Mutating a minibinder against a DUF1820 protein

We start with a helical minibinder of 89 residues, sitting against a DUF1820 domain-containing protein from Gammaproteobacteria. Every structure and binding effect here is computed, and none is measured.

The starting binder: NKFVKRFEKLLGGDAKLAEKQYDIAEYYFDYMWDEGKDYLSDKDWDQAYFYALTEAFMNGMTLTEDQVKELKKILRDMFAAFIKEKKAQ

The target: MSVMAVEEPIYRVVFVNQDKVYELYVRHVYQSDLWGFLELEGFVFGSRTELLVDPSEEKLRQQFGEVKRTYVPMHAVIRIDEVRQSGVAKISEAKGTITPFPVMPPKKST

The predicted pose of the binder on its target:
Amino acid sequence: MSVMAVEEPIYRVVFVNQDKVYELYVRHVYQSDLWGFLELEGFVFGSRTELLVDPSEEKLRQQFGEVKRTYVPMHAVIRIDEVRQSGVAKISEAKGTITPFPVMPPKKST
Amino acid sequence: NKFVKRFEKLLGGDAKLAEKQYDIAEYYFDYMWDEGKDYLSDKDWDQAYFYALTEAFMNGMTLTEDQVKELKKILRDMFAAFIKEKKAQ
Repeated sequence: MSVMAVEEPIYRVVFVNQDKVYELYVRHVYQSDLWGFLELEGFVFGSRTELLVDPSEEKLRQQFGEVKRTYVPMHAVIRIDEVRQSGVAKISEAKGTITPFPVMPPKKST
Repeated sequence: NKFVKRFEKLLGGDAKLAEKQYDIAEYYFDYMWDEGKDYLSDKDWDQAYFYALTEAFMNGMTLTEDQVKELKKILRDMFAAFIKEKKAQ
């Protein structure tokens, strides 16, 4: 019987930022004490198997590789999946995606 | 405008985003003041932080704990100054 290592869950988080869709793999997702935000911790960047380095994953590795924790508005999140293993982190164009952003209330006249 | 300069330093020297942050903060303050409030509850602060931090995020800024803390400090100083100005009129 092989050693039963209980792997910590990995979450695939997909969110929109500046007309781009980010797909990142993290070990922890929390609802933040910062109202309206999620916290993403423990970014996971896999070694590719045997293929060349994915340019978009390398860009994301450089952007998030030293990040301990980041904050993402909940309304920017498309989906969160618990997955068995990390995949390739991706950044792509947001085709036909509408990002619902909160609208500030209108000012009232005195 | 010393608050715009503080936002600019926080936002990596992005002067246009810094002006936007100032405008968002001023807009929200005026909205709360028009509601008859002369102080901000914890819930009001959560809303102010939400709008400001969401705008920074939507402009590509990576939100770190240090950046969140610094933005909160700038907003508190700015709103305190606005309240003082309003009460002096």

The binder's third helix lays Phe50, Leu53 and Phe57 across a largely hydrophobic patch that includes the target's Trp35, Phe37 and Pro73. Its second helix follows the target's tail loop from Met104 to Lys108. Three salt bridges join binder Asp30, Glu35 and Glu65 to target Lys107, Lys108 and Arg69, respectively. Each round mutates the best design so far, which we call the parent.

Round one, Y51V+F57M: a far worse binder in the prediction, with no reliable pose. In the parent, Tyr51 rests on target Pro102 and Met104, while Phe57 nestles among target Phe15, Asn17, Val72, Pro73 and Ala76. Smaller side chains probably cannot fill in for these rings, though we cannot blame either mutation alone.

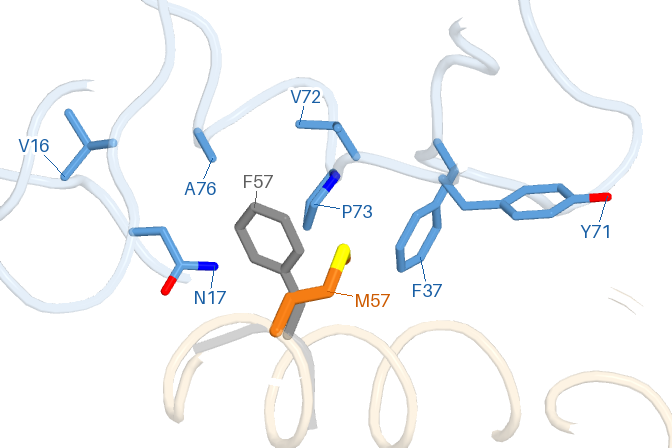
F57M laid onto the parent's pose near target Asn17, Val72 and Pro73, with the old side chain gray, the new one orange and target residues blue. These views use one predicted model apiece and draw its polar contacts as dashes; the text goes by what most predictions agree on, which may be fewer bonds.

In round two, I24V+F50N seems to diminish predicted affinity sharply. The parent's Ile24 meets target Met104, and its Phe50 lies against target Trp35, Gly36, Phe37, His75 and Pro102. The variant cannot be placed with confidence, plausibly because a small, polar asparagine suits that greasy surface poorly.

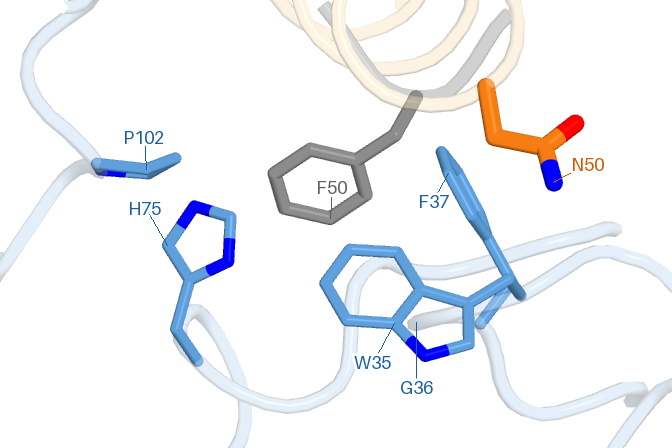
F50N laid onto the parent's pose beside target Trp35, Phe37 and His75.

Carrying Q47W+T54L in round three, the binder is expected to attach much less firmly. Its Gln47 originally touches target Trp35, and its Thr54 target His75. No dependable pose emerges, and the added bulk may keep the third helix from seating.

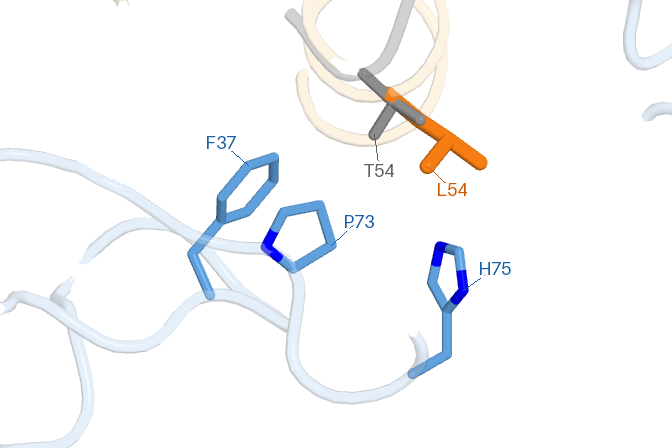
T54L with target Phe37, Pro73 and His75.

Round four, Q21V: a better binder by computation, and our new parent. Neither side chain at this second-helix position keeps contact with the target. Elsewhere, binder Thr54 gains target Phe101, while binder Tyr51 and Leu63 lose contacts. Those shifts do not clearly explain the gain.

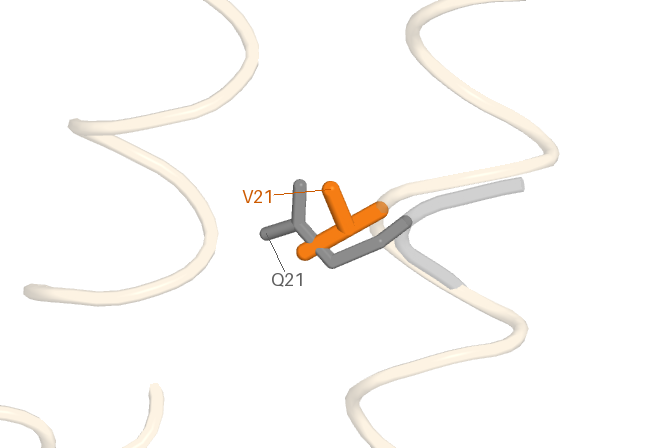
Q21V, with no target residue close enough to draw.

In round five, Y51F+T54F seems to diminish modelled affinity. Binder position 51 keeps target Met104 despite losing its hydroxyl, and the new ring at 54 reaches target Pro73 as well as Phe101. The contacts leave the loss unexplained, and touching more of the target is evidently no guarantee.

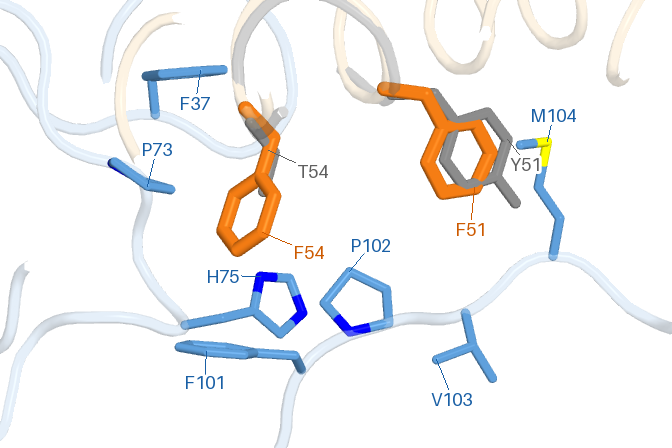
Y51F+T54F among target Pro73, Phe101 and Met104.

With Y28Q+E65Q in round six, the binder is predicted to hold less firmly. Its position 28 lets go of target Met104, and at 65, on the fourth helix, the salt bridge to target Arg69 becomes a hydrogen bond. Losing either the hydrophobic contact or the charge pair could account for the drop.

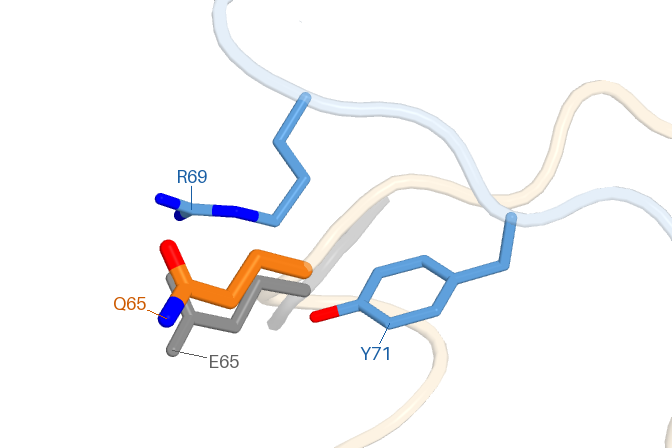
E65Q with target Arg69 and Tyr71.

Round seven, D46M+V68I: a much worse binder, as computed. The parent's Asp46 lies against target Trp35, and its Val68 against target Leu34 and Tyr71. Greasier side chains might look suited to such neighbours, but the variant has no trustworthy pose, so the cause stays open.

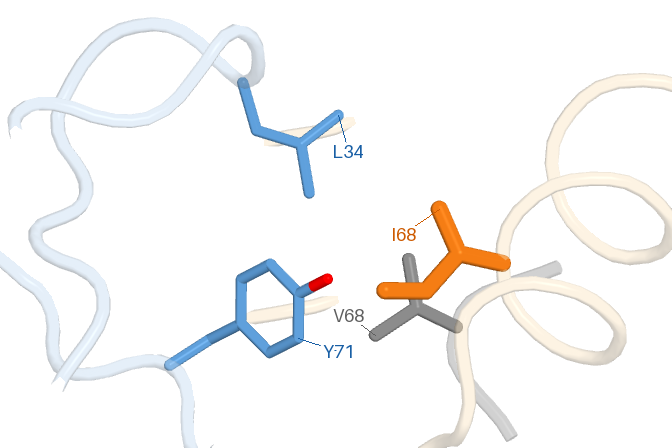
V68I with target Leu34 and Tyr71.

In round eight, D30K+E65I seems to cut predicted affinity severely, leaving the placement uncertain. The binder gives up the acids that pair with target Lys107 and Arg69. A lysine facing Lys107 probably adds repulsion, and isoleucine has no charge to offer Arg69.

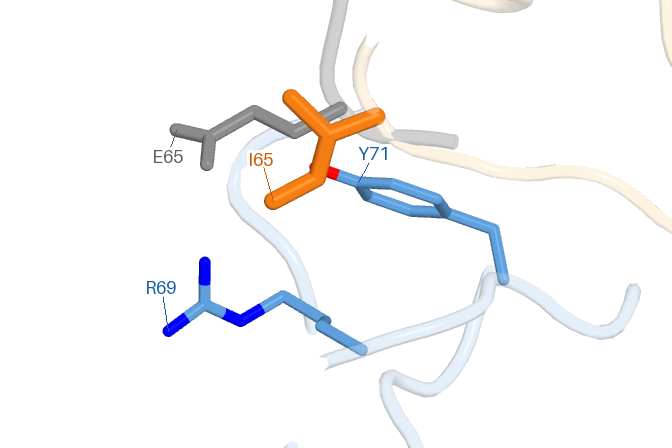
E65I with target Arg69 and Tyr71.

Carrying D46V+Y49I in round nine, the binder is expected to attach far less firmly. In the parent, Asp46 meets target Trp35 and Tyr49 only grazes target Leu34. There is no convincing new pose to inspect, but two beta-branched residues so close together may strain the third helix.

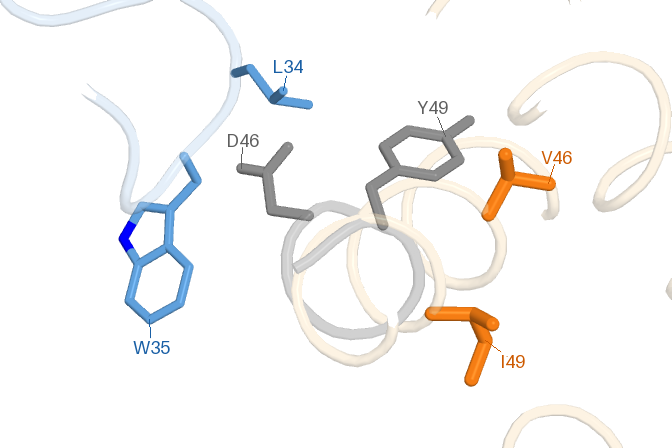
D46V+Y49I laid onto the parent's pose near target Leu34 and Trp35.

Round ten, L53F+M58N: a better binder in the prediction, so both mutations join Q21V in the parent. Binder Phe53 meets the same target Leu34 and Phe37 as the leucine did, and its ring may cover them more fully. At binder position 58, methionine's contact with target Phe101 gives way to light touches on Asn17, Gln18 and Phe101, partly polar surroundings that may suit asparagine. The credit belongs to the pair.

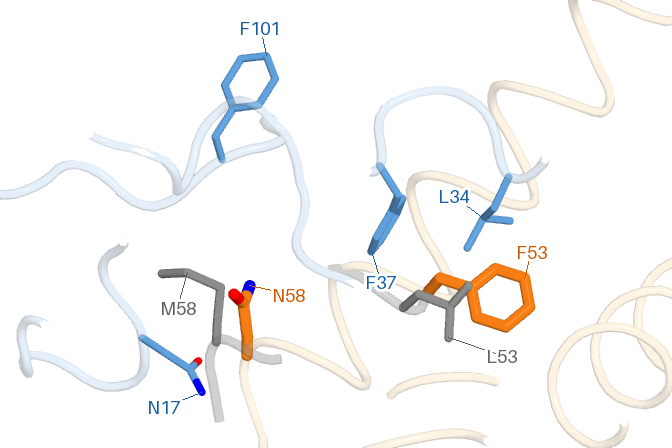
L53F+M58N with target Asn17, Leu34, Phe37 and Phe101.

In round eleven, K16E seems to leave computed affinity about intact, and we keep the parent. Neither residue at this second-helix position steadily touches the target, which is probably why reversing the charge matters so little.

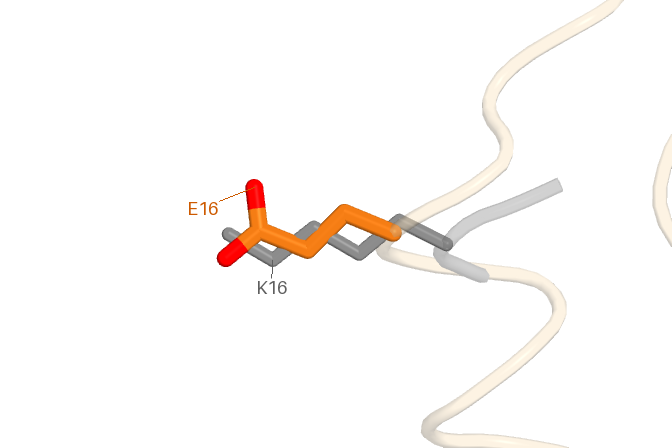
K16E, with no target residue near enough to show.

With Y27R+E65G in round twelve, the binder is predicted to grip less firmly. Its Arg27 still lies along target Met104 and Lys107 and hydrogen bonds to the Pro105 backbone, but lacks the tyrosine's bond to the Lys107 backbone. Binder Gly65 forfeits the salt bridge to target Arg69 and may also loosen its own helix.

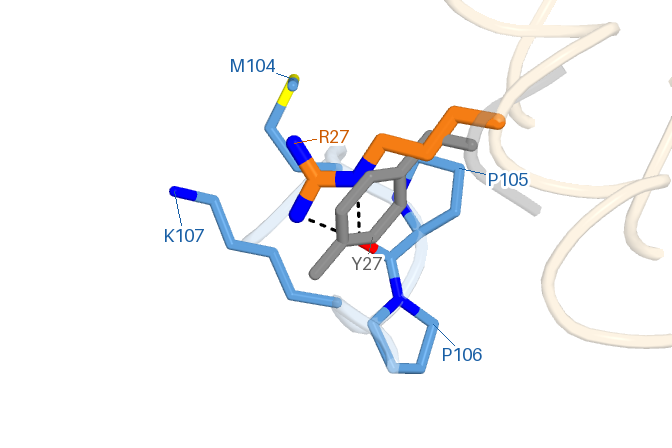
Y27R along target Met104, Pro105, Pro106 and Lys107.

Round thirteen, E55M+F79L: a better binder as modelled, and both mutations go forward. Binder Glu55 has no steady partner on the target, whereas Met55 settles against target Phe101, as do binder Ile24, Tyr51 and Thr54. A hydrophobic cluster around that ring is a plausible explanation. Binder position 79 stays off the interface, though it could contribute through the fold.

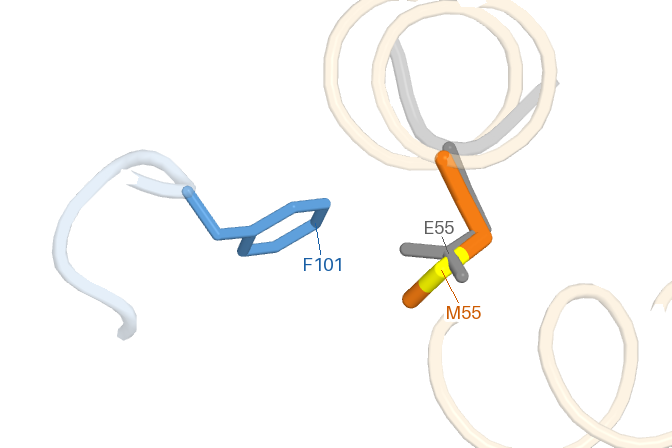
E55M beside target Phe101.

In round fourteen, E35Q+G60Y seems to diminish predicted affinity greatly, and no pose is secure. The binder loses the charge that pairs with target Lys108. Its Gly60, in a loop skimming target Asn17 and Gln18, becomes a large ring that may crowd them or distort the turn.

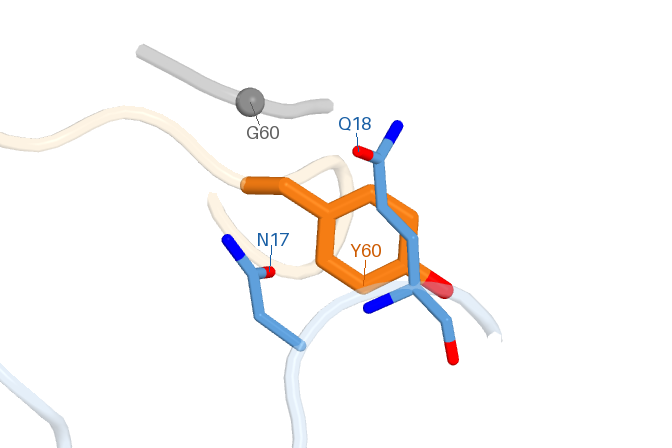
G60Y laid onto the parent's pose near target Asn17 and Gln18.

Carrying E35D+E65F in round fifteen, the binder is expected to attach much less firmly. Its shorter Asp35 still pairs with target Lys108, but its Phe65 loses target Arg69 and merely brushes Tyr71. That points toward the broken salt bridge, without isolating it.

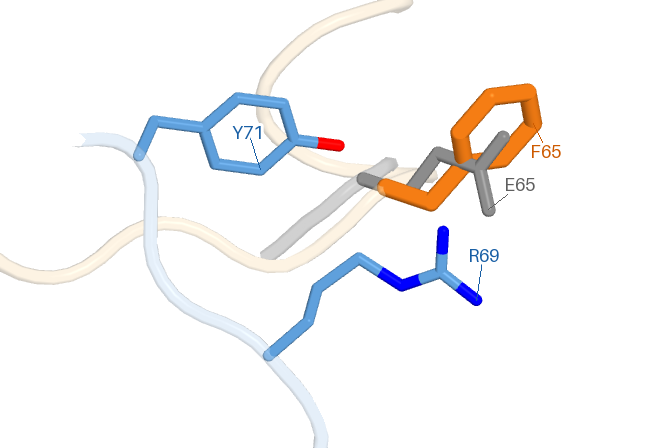
E65F with target Arg69 and Tyr71.

Round sixteen, F50L: little change in predicted binding, and the parent stays. The leucine keeps target Trp35, Phe37 and Pro102 but gives up Gly36 and His75, and binder Thr54 picks up the histidine. Recalling the asparagine tried here, we can infer that hydrophobic character matters more than the ring.

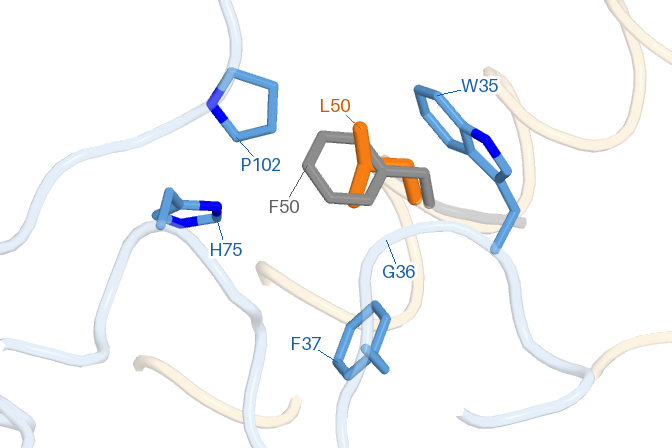
F50L among target Trp35, Gly36, Phe37, His75 and Pro102.

In round seventeen, D46N seems to lower computed affinity. Both side chains rest against target Trp35, so the contacts offer no explanation. Since the variants with methionine and valine here also fall behind, the negative charge may be what counts.

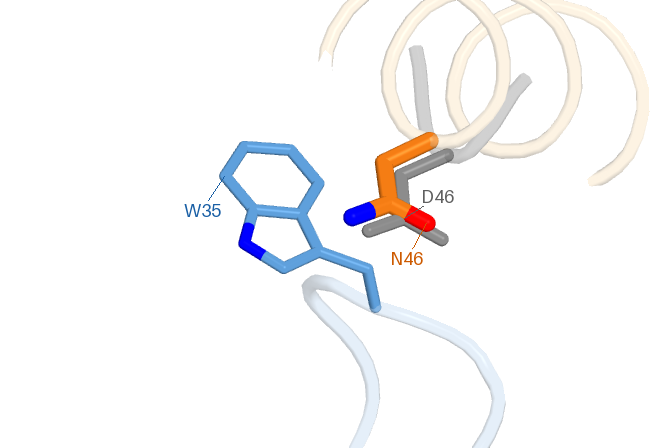
D46N beside target Trp35.

With F53Y+F57I in round eighteen, the binder is predicted to hold far less firmly, and its position becomes uncertain. Its residue 53 gains a hydroxyl where the parent meets the nonpolar target Leu34 and Phe37. Its residue 57 again loses the ring that sits by target Phe15, Val72 and Pro73, a space that isoleucine probably fills poorly.

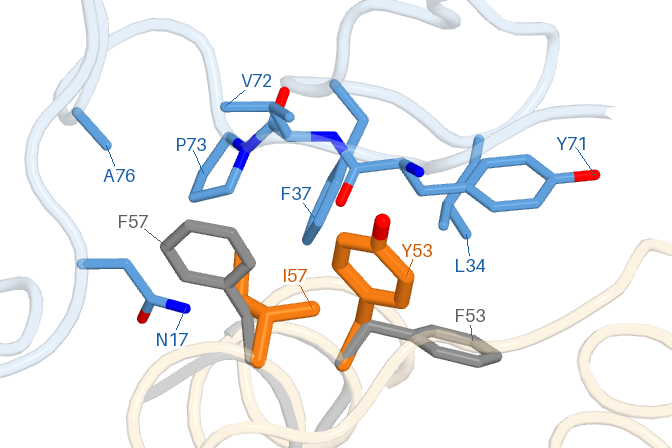
F53Y+F57I laid onto the parent's pose near target Leu34, Phe37, Val72 and Pro73.

Round nineteen, Y31M+N59L: essentially no change in modelled binding, so neither is kept. Binder position 31 loses target Pro105, while 59 only skims target Gln18 either way. Several contacts with target Phe101 disappear, perhaps offset by new hydrogen bonds from binder Tyr27 to the target's Lys107 backbone and between the binder's Phe57 backbone and target Asn17.

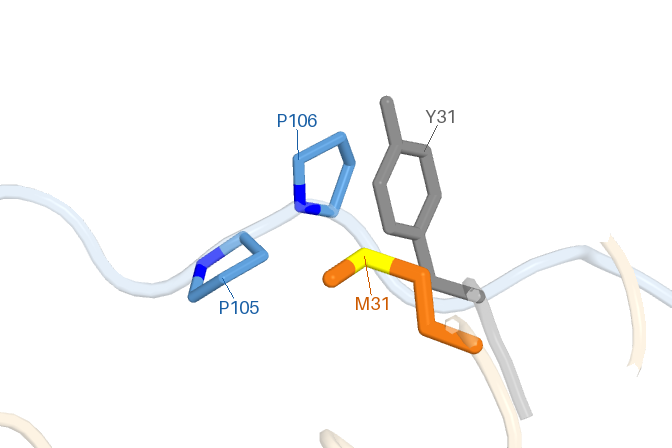
Y31M with target Pro105 and Pro106.

The best design overall comes from round thirteen and carries Q21V+L53F+E55M+M58N+F79L. It is predicted to bind far better than the starting design, with a confidently modelled interface.

Its sequence: NKFVKRFEKLLGGDAKLAEKVYDIAEYYFDYMWDEGKDYLSDKDWDQAYFYAFTMAFNNGMTLTEDQVKELKKILRDMLAAFIKEKKAQ

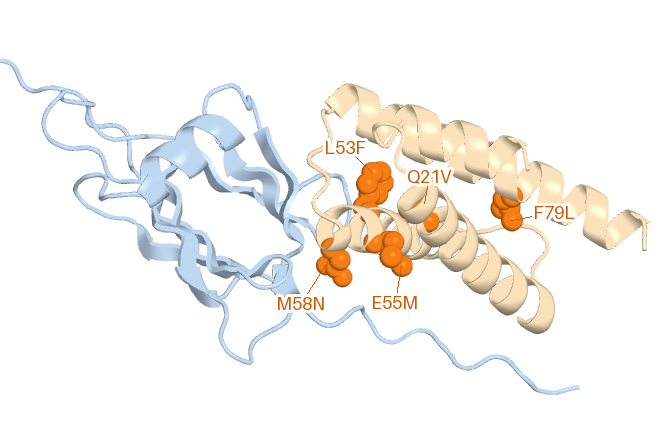
The final complex, with the target pale blue, the binder pale orange and the side chains that differ from the start as orange spheres.

So what does this target want? The predictions favor a hydrophobic face on the binder's third helix: phenylalanine or leucine at 50 against target Trp35 and Phe37, phenylalanine at 53 over target Leu34 and Phe37, and phenylalanine at 57 beside target Val72 and Pro73. They favor covering the target's Phe101 and Met104 with nonpolar and aromatic side chains, here binder Ile24, Tyr27, Tyr28, Tyr51 and Met55. Valine at binder position 21 and aspartate at 46 are also preferred, for reasons the contacts do not show.

The predictions further favor acids at binder positions 30, 35 and 65, facing target Lys107, Lys108 and Arg69. They argue against removing those charges, putting a small polar residue at 50, enlarging Thr54 or Gly60, or giving up the ring at 57. Those warnings rest on paired mutations, so each position's share remains an inference.